User: The target is an MGMT family protein from Thermofilum, and I have a 74-residue minibinder against it.

Target sequence: MCAAVREREVLLLHTEDFLARTPLPGIAEPAAGGDLAASLLEELQEYLRGERRVFSYRPRLPEEGVSSRVFREVLRIPYGETSTYGQLARRTGLVPRAVGQILGRNPVLVLIPCHRVVGSRSLGGYALGAERKRLLLMIEGALTRFNRTL

Starting binder: MEEEYILRPQIYKYKGYEVLIVYAYKDDDEDAEPETDPFDVMIYKNNPEPVKKPKENKRFKKAAKRVKSFIDKN

Modelled complex:
Amino acid sequence: MCAAVREREVLLLHTEDFLARTPLPGIAEPAAGGDLAASLLEELQEYLRGERRVFSYRPRLPEEGVSSRVFREVLRIPYGETSTYGQLARRTGLVPRAVGQILGRNPVLVLIPCHRVVGSRSLGGYALGAERKRLLLMIEGALTRFNRTL
Amino acid sequence: MEEEYILRPQIYKYKGYEVLIVYAYKDDDEDAEPETDPFDVMIYKNNPEPVKKPKENKRFKKAAKRVKSFIDKN
Repeated sequence: MCAAVREREVLLLHTEDFLARTPLPGIAEPAAGGDLAASLLEELQEYLRGERRVFSYRPRLPEEGVSSRVFREVLRIPYGETSTYGQLARRTGLVPRAVGQILGRNPVLVLIPCHRVVGSRSLGGYALGAERKRLLLMIEGALTRFNRTL
Repeated sequence: MEEEYILRPQIYKYKGYEVLIVYAYKDDDEDAEPETDPFDVMIYKNNPEPVKKPKENKRFKKAAKRVKSFIDKN
């Protein structure tokens, strides 16, 4: 898992495979300490245990464009609730497939809660796979026909 | 599933960002390749292990370079 945070704004929270397309720059040195990064990890652990609903961190969004509109609509989906790709598509002036492609590029997992967006007939995709999407929805108490069997 | 996993967070500073890199390891094998996704360990286990001194290995160095490149682009 990789994250980057500054001033309580999270630029990245994702897998290293998501970063695989990025050119490798010069060398970096590790530094001891990091109150923001340590606190972000603690909040994420609390969330995954079902003990936290609200983060003291905000995701960095694109400043403009269709991706910005989609991520802002996703941020309006409350903890424990879901929306469909069709509902987001209507609110953003897109088709559901375009919404799904934008959500697949979410650089800040959990804080941009794309796991709360589901299909009418299936959970849909998720960057960490469908099983982890199901688990996140169950942690939040978001009951769907796709996660009742647990 | 028997899990003796720990999280080993490493924190770097780059261009005013705090960069976090976390892998999940078996408790008794500090030289092993990461065996599982840290999200699975955090979902299924409460592992409050203290942050150990960062261990510079090839995988951590590669991930740190990738995060820095992502920061530079954004």

Where does the binder sit?

Model: Its second strand pairs with the target's N-terminal strand, and its first strand lies by the target loop around A31. Its first helix meets target L48, L128, R132 and L135, while its second covers target L11, L12 and L19. All structures and binding effects here are model predictions, so experiments might show something different.

User: The starting binder is our first parent sequence. Its Y12, in the first strand, rests against target E29 and P30. Does Y12L make it a weaker binder?

Model: Not weaker, just equivalent in the prediction, so the parent stays. Leucine only grazes target E29, P30 and A31, which suggests the tyrosine's packing contributes little.

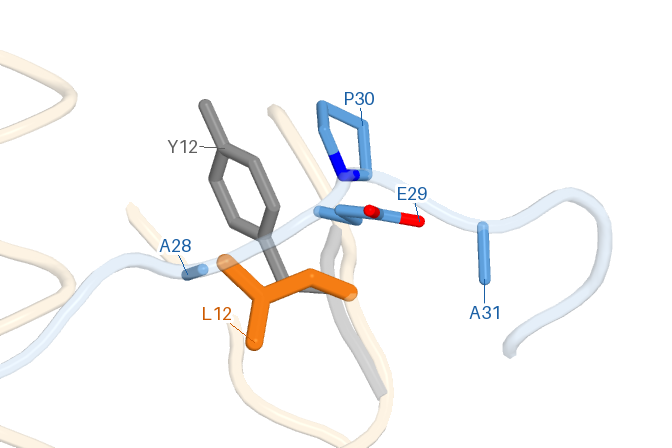
Y12L near target A28, E29, P30 and A31, with the old side chain gray, the new one orange and target residues blue. These views use one predicted model apiece and draw its polar contacts as dashes; the text counts only contacts that most of the models share.

User: Binder loop residue D37 grazes target R132, and V67, in the second helix, sits against target C2 and L12. Does the D37P, V67S variant gain or lose affinity?

Model: It loses predicted affinity and is set aside. No reliable binding arrangement emerges. Serine may be too polar for that hydrophobic patch, or proline may distort the loop, but the effects cannot be separated.

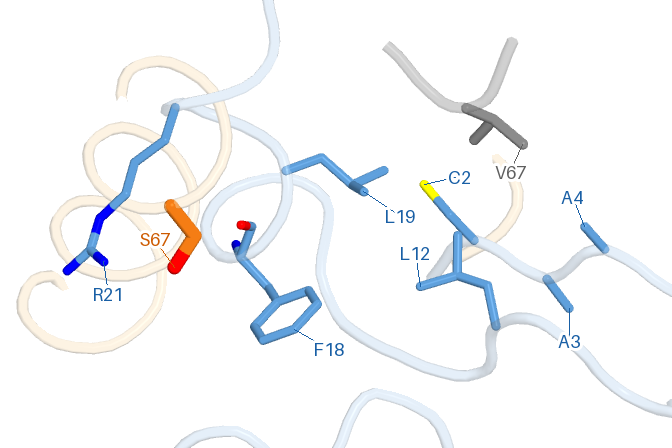
V67S, laid onto the parent's pose, near target C2, L12, F18 and L19.

User: In the binder's second strand, Y17 touches target A4, V5, R6 and L11 and hydrogen-bonds to R60, while Y23 touches and hydrogen-bonds to target E16. Where does Y17K with Y23S land relative to the parent sequence?

Model: Far below it in predicted binding, with no dependable pose. Both rings are gone, and lysine would bring positive charge near two target arginines. Either mutation could be responsible.

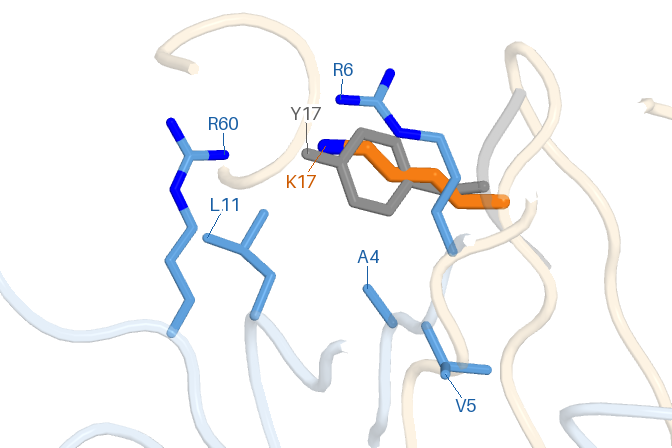
Y17K, laid onto the parent's pose, with target A4, V5, R6, L11 and R60.

User: Binder loop residue K15 just reaches target R6. Does binding get worse or better with K15M?

Model: Most likely neither, by the prediction, so lysine stays. Methionine hydrogen-bonds to target R6 through its backbone, which requires no particular side chain.

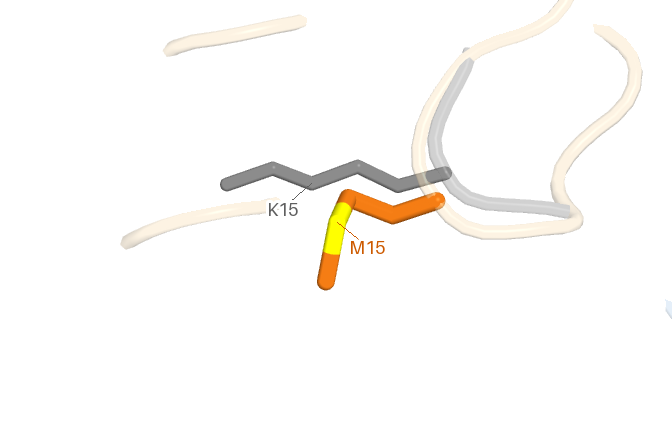
K15M, with no target residue close enough to be drawn.

User: Back at binder Y12, beside target E29 and P30, what is the expected effect of Y12W?

Model: It is expected to have essentially no effect, and is not kept. Tryptophan lies against target P30 and A31. With tyrosine, leucine and tryptophan all comparable, this position seems tolerant.

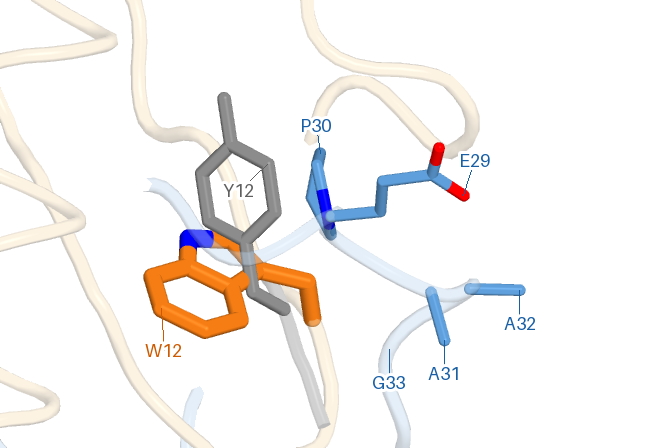
Y12W beside target E29, P30, A31, A32 and G33.

User: Binder L20 pairs backbones with target A3 and rests against it, while F39, in the first helix, touches target M1 and L128. True or false: L20F with F39H would outperform the parent sequence.

Model: False, it is predicted to underperform, and its placement is uncertain. Phenylalanine might crowd the paired strands, or histidine might be too polar for its hydrophobic neighbors.

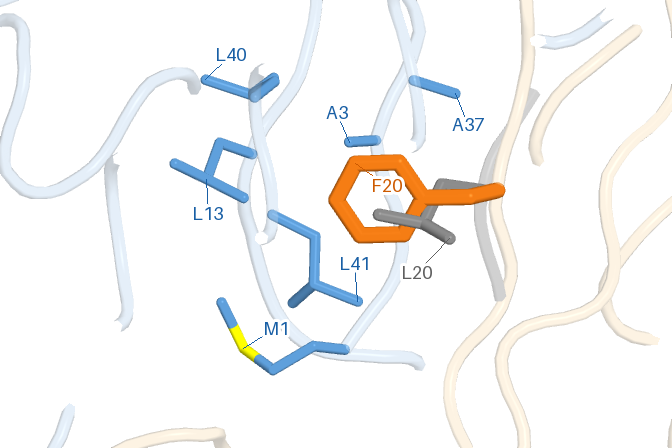
L20F among target M1, A3, L13, A37, L40 and L41.

User: V19, in the binder's second strand, brushes target A3 and A4. Does V19T weaken binding?

Model: No, the modelled binding is equivalent, and valine stays. Threonine settles against target A4, and its similar branched shape probably suits the strand equally well.

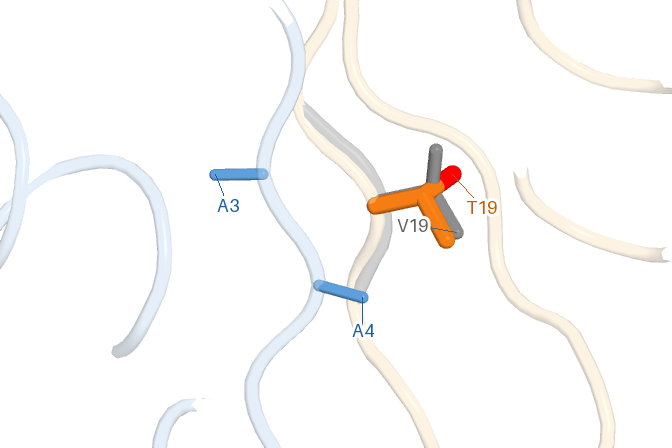
V19T beside target A3 and A4.

User: R59, in the binder's second helix, forms a salt bridge with target E16. Does R59Q gain or lose affinity?

Model: Neither; predicted affinity is conserved, and the parent stands. Glutamine hardly reaches target E16, while binder A63 and R66 come into contact with it. That salt bridge appears dispensable.

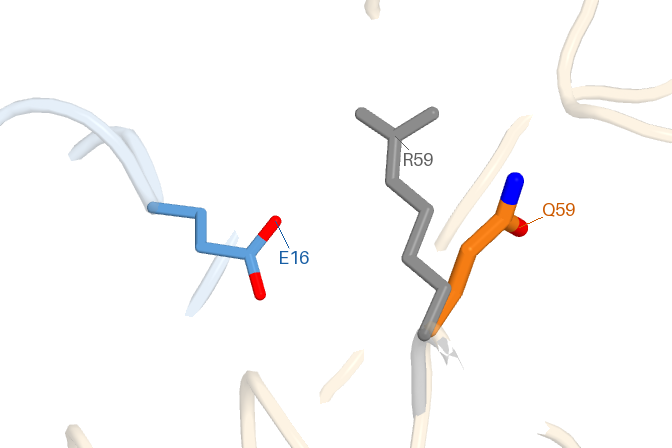
R59Q beside target E16.

User: Binder R66, in the same helix, lies against target L19, A20 and L24. The binder's terminal N74 touches target L11 and makes a backbone hydrogen bond to R60. Where does R66I with N74D land?

Model: On par with the parent in the prediction, so neither is kept. Isoleucine retains target L19, and aspartate forms salt bridges with target R6 and R60. However, the binder shifts, and its Y23 and R59 let go of target E16, so gains and losses may cancel.

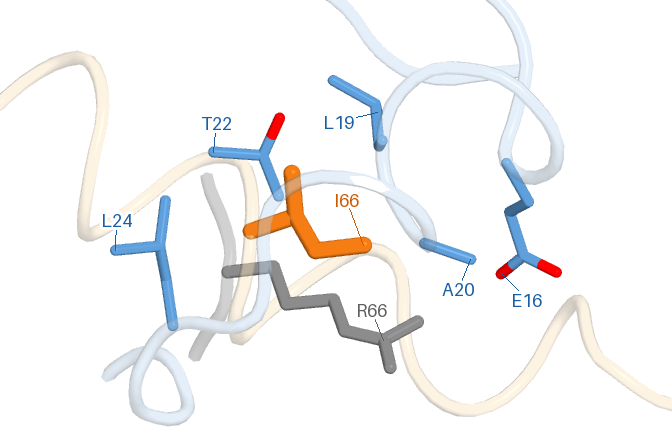
R66I near target E16, L19, A20, T22 and L24.

User: Is binding worse or better with R66H alone, at that same patch of target L19, A20 and L24?

Model: Most likely neither, as modelled, so arginine remains. Histidine still touches target L19 and A20, suggesting that a long, charged side chain is not essential here.

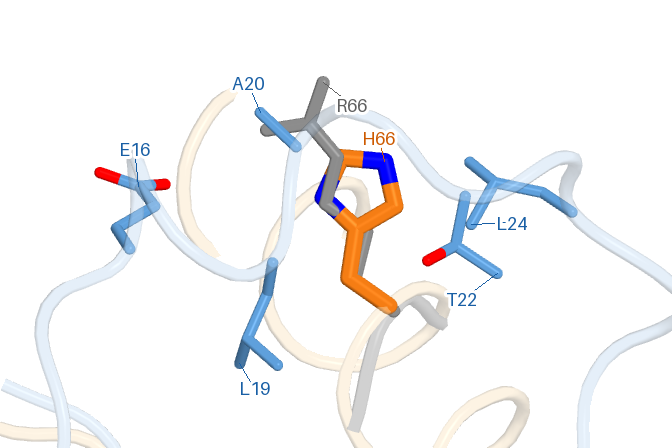
R66H near target E16, L19, A20, T22 and L24.

User: Binder V22 touches target M1 and pairs with its backbone, next to the bond from binder Y23 to target E16. What is the expected effect of V22R with Y23D?

Model: The pair is expected to diminish binding and is dropped. There is no trustworthy pose to inspect, but aspartate could repel target E16, and arginine may fit poorly against the nonpolar methionine side chain.

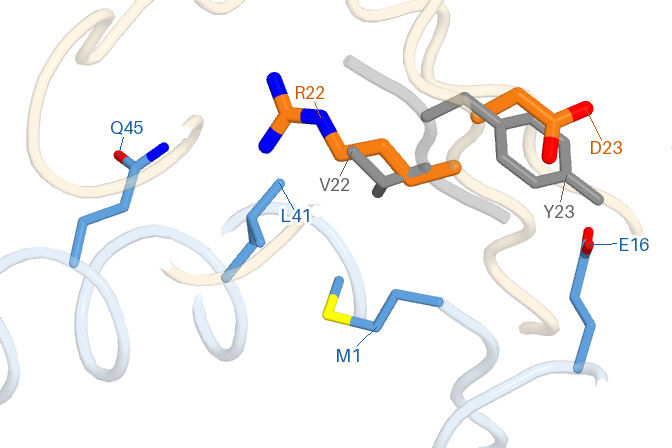
V22R and Y23D with target M1, E16, L41 and Q45.

User: I11, in the binder's first strand, contacts target G34, A37 and A38. True or false: I11H would outperform the parent sequence.

Model: True, by a large predicted margin, and this variant becomes the parent sequence. Histidine keeps target A37 and A38, touches G33 and gains a backbone-to-backbone hydrogen bond with A31. Elsewhere, binder N47 gains hydrogen bonds to target Q45. The flat, polar ring may fit better where the target's glycine-containing loop enters a helix.

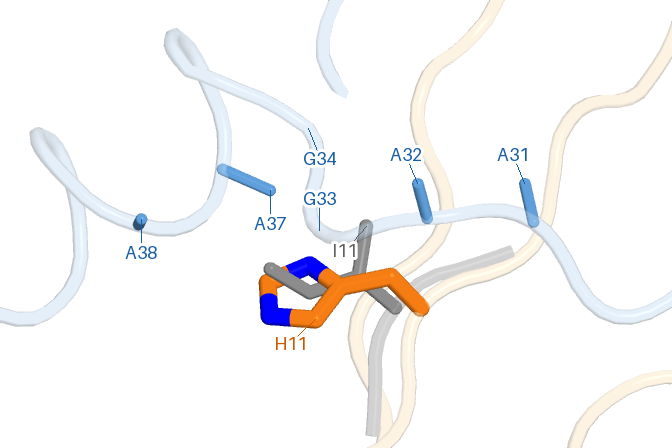
I11H with target A31, G33, G34, A37 and A38.

User: In this parent, I43 in the first helix sits against target L48 and L135. Does I43S make a weaker binder?

Model: Yes, a far weaker one in the prediction, so isoleucine stays. Serine scarcely reaches either leucine. Binder D37 gains a salt bridge with target R132, but binder R66 loses one with target E16. The likeliest cause is that a small polar side chain leaves the hydrophobic patch uncovered.

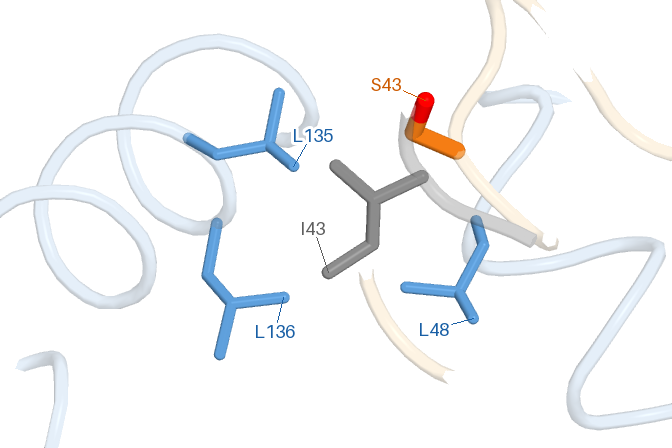
I43S near target L48, L135 and L136.

User: In the loop after that helix, binder Y44 touches target L135, and binder P48 makes a backbone hydrogen bond to target Q45. Does Y44D with P48V gain or lose affinity?

Model: It gains predicted affinity, and both mutations join I11H in the parent sequence. Aspartate makes no lasting target contact and valine only skims target Q45, so local contacts do not explain the gain. The binder may settle differently, since its Q10 now meets target P30, its V22 meets target L41, and its T36 pairs backbones with target M1. Neither mutation can be credited alone.

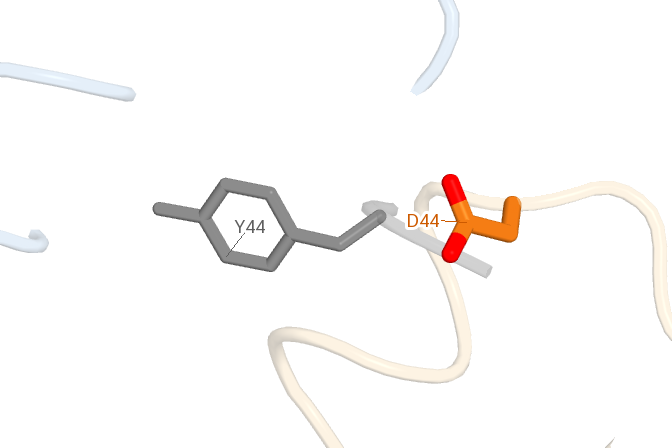
Y44D, with the old binder laid onto the new pose and no target residue close enough to be drawn.

User: Binder F39 now nestles against target L48, L128 and R132, while binder loop residue N46 has no stable contact. Where does F39L with N46P land?

Model: Far below the parent in predicted binding, so it is discarded. Leucine touches target M1 and L128 but misses L48 and R132. Proline contacts target R49 and makes a backbone hydrogen bond to it, while the new contacts of binder Q10, V22 and T36 disappear. Losing the ring or stiffening the loop could each be the cause.

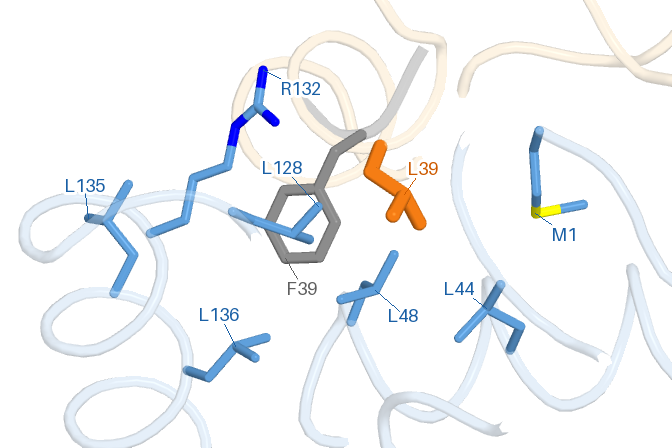
F39L among target M1, L44, L48, L128, R132 and L135.

User: Suppose F39L, at that same site, comes with Y23H, where the binder's tyrosine hydrogen-bonds to target E16. Is binding worse or better?

Model: Far worse, the prediction says, and the parent is retained. Histidine preserves the bond to target E16, while leucine again trades target L48 and R132 for M1. Two large losses sharing F39L point toward a need for phenylalanine, although neither isolates it.

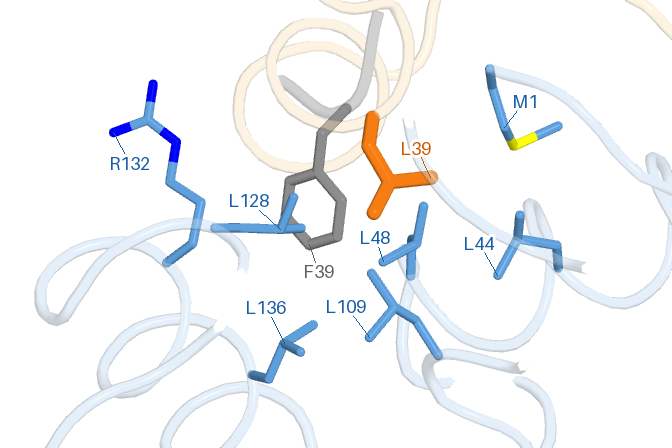
F39L among target M1, L48, L109, L128 and R132.

User: Binder H11 touches target G33, A37 and A38 and pairs backbones with A31, while binder V19 grazes target A3. What is the expected effect of H11I with V19I?

Model: It is expected to diminish binding greatly, so neither mutation is kept. Binder I19 still only grazes target A3. Binder I11 touches target G34 and A37 and keeps the A31 bond, but loses G33 and A38. Given the effect of I11H alone, the reversal is the likelier cause, and histidine's advantage probably involves side-chain fit beyond that backbone bond.

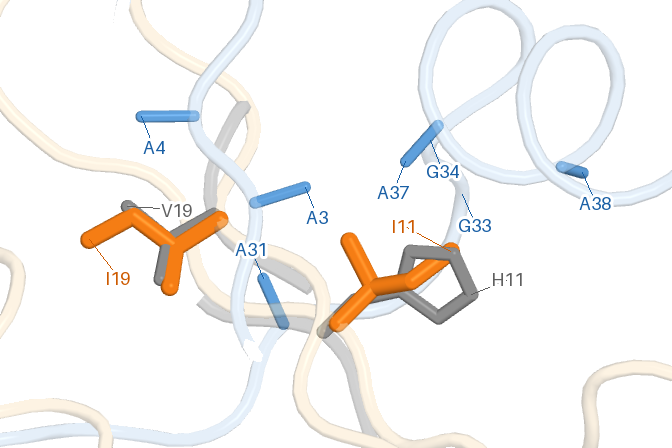
H11I and V19I with target A3, A4, A31, G33, G34, A37 and A38.

User: Which design is best overall?

Model: The variant carrying I11H, Y44D and P48V, which is predicted to bind far better than the start and has a confidently modelled interface.

Final binder: MEEEYILRPQHYKYKGYEVLIVYAYKDDDEDAEPETDPFDVMIDKNNVEPVKKPKENKRFKKAAKRVKSFIDKN

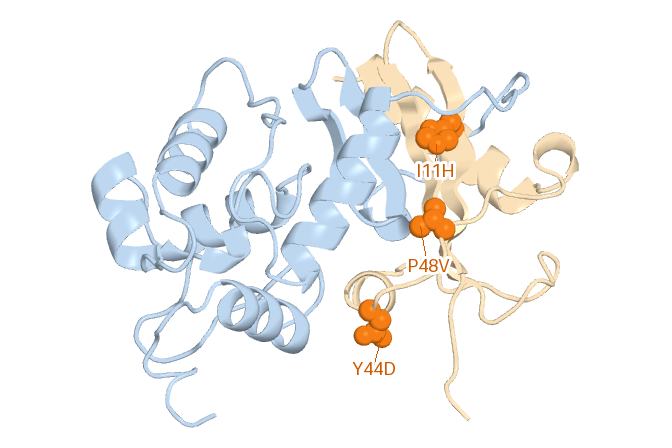
The whole final complex, with the target pale blue, the binder pale orange and the side chains from I11H, Y44D and P48V as orange spheres.

User: What does this target want from a binder?

Model: The predictions most clearly favor histidine at binder position 11, against target G33, A37 and A38, and a hydrophobic side chain such as isoleucine at 43, against target L48 and L135. Paired mutations also support phenylalanine at binder position 39, and D44 together with V48.

The modelled interface rests on binder E18, L20 and V22 pairing backbones with target V5, A3 and M1. Beside them, binder Y17 lays its ring on that target strand, and the hydrophobic binder residues V67, F70 and I71 cover the patch around target L11 and L12. Binder positions 12, 15, 19, 59 and 66 tolerate the single mutations tried, with no clear predicted gain.

The predictions argue against a small polar residue at binder position 43. Less certainly, because the mutations come in pairs, they disfavor serine at 67, leucine or histidine at 39, extra bulk at 20, and charges at 17, 22 or 23.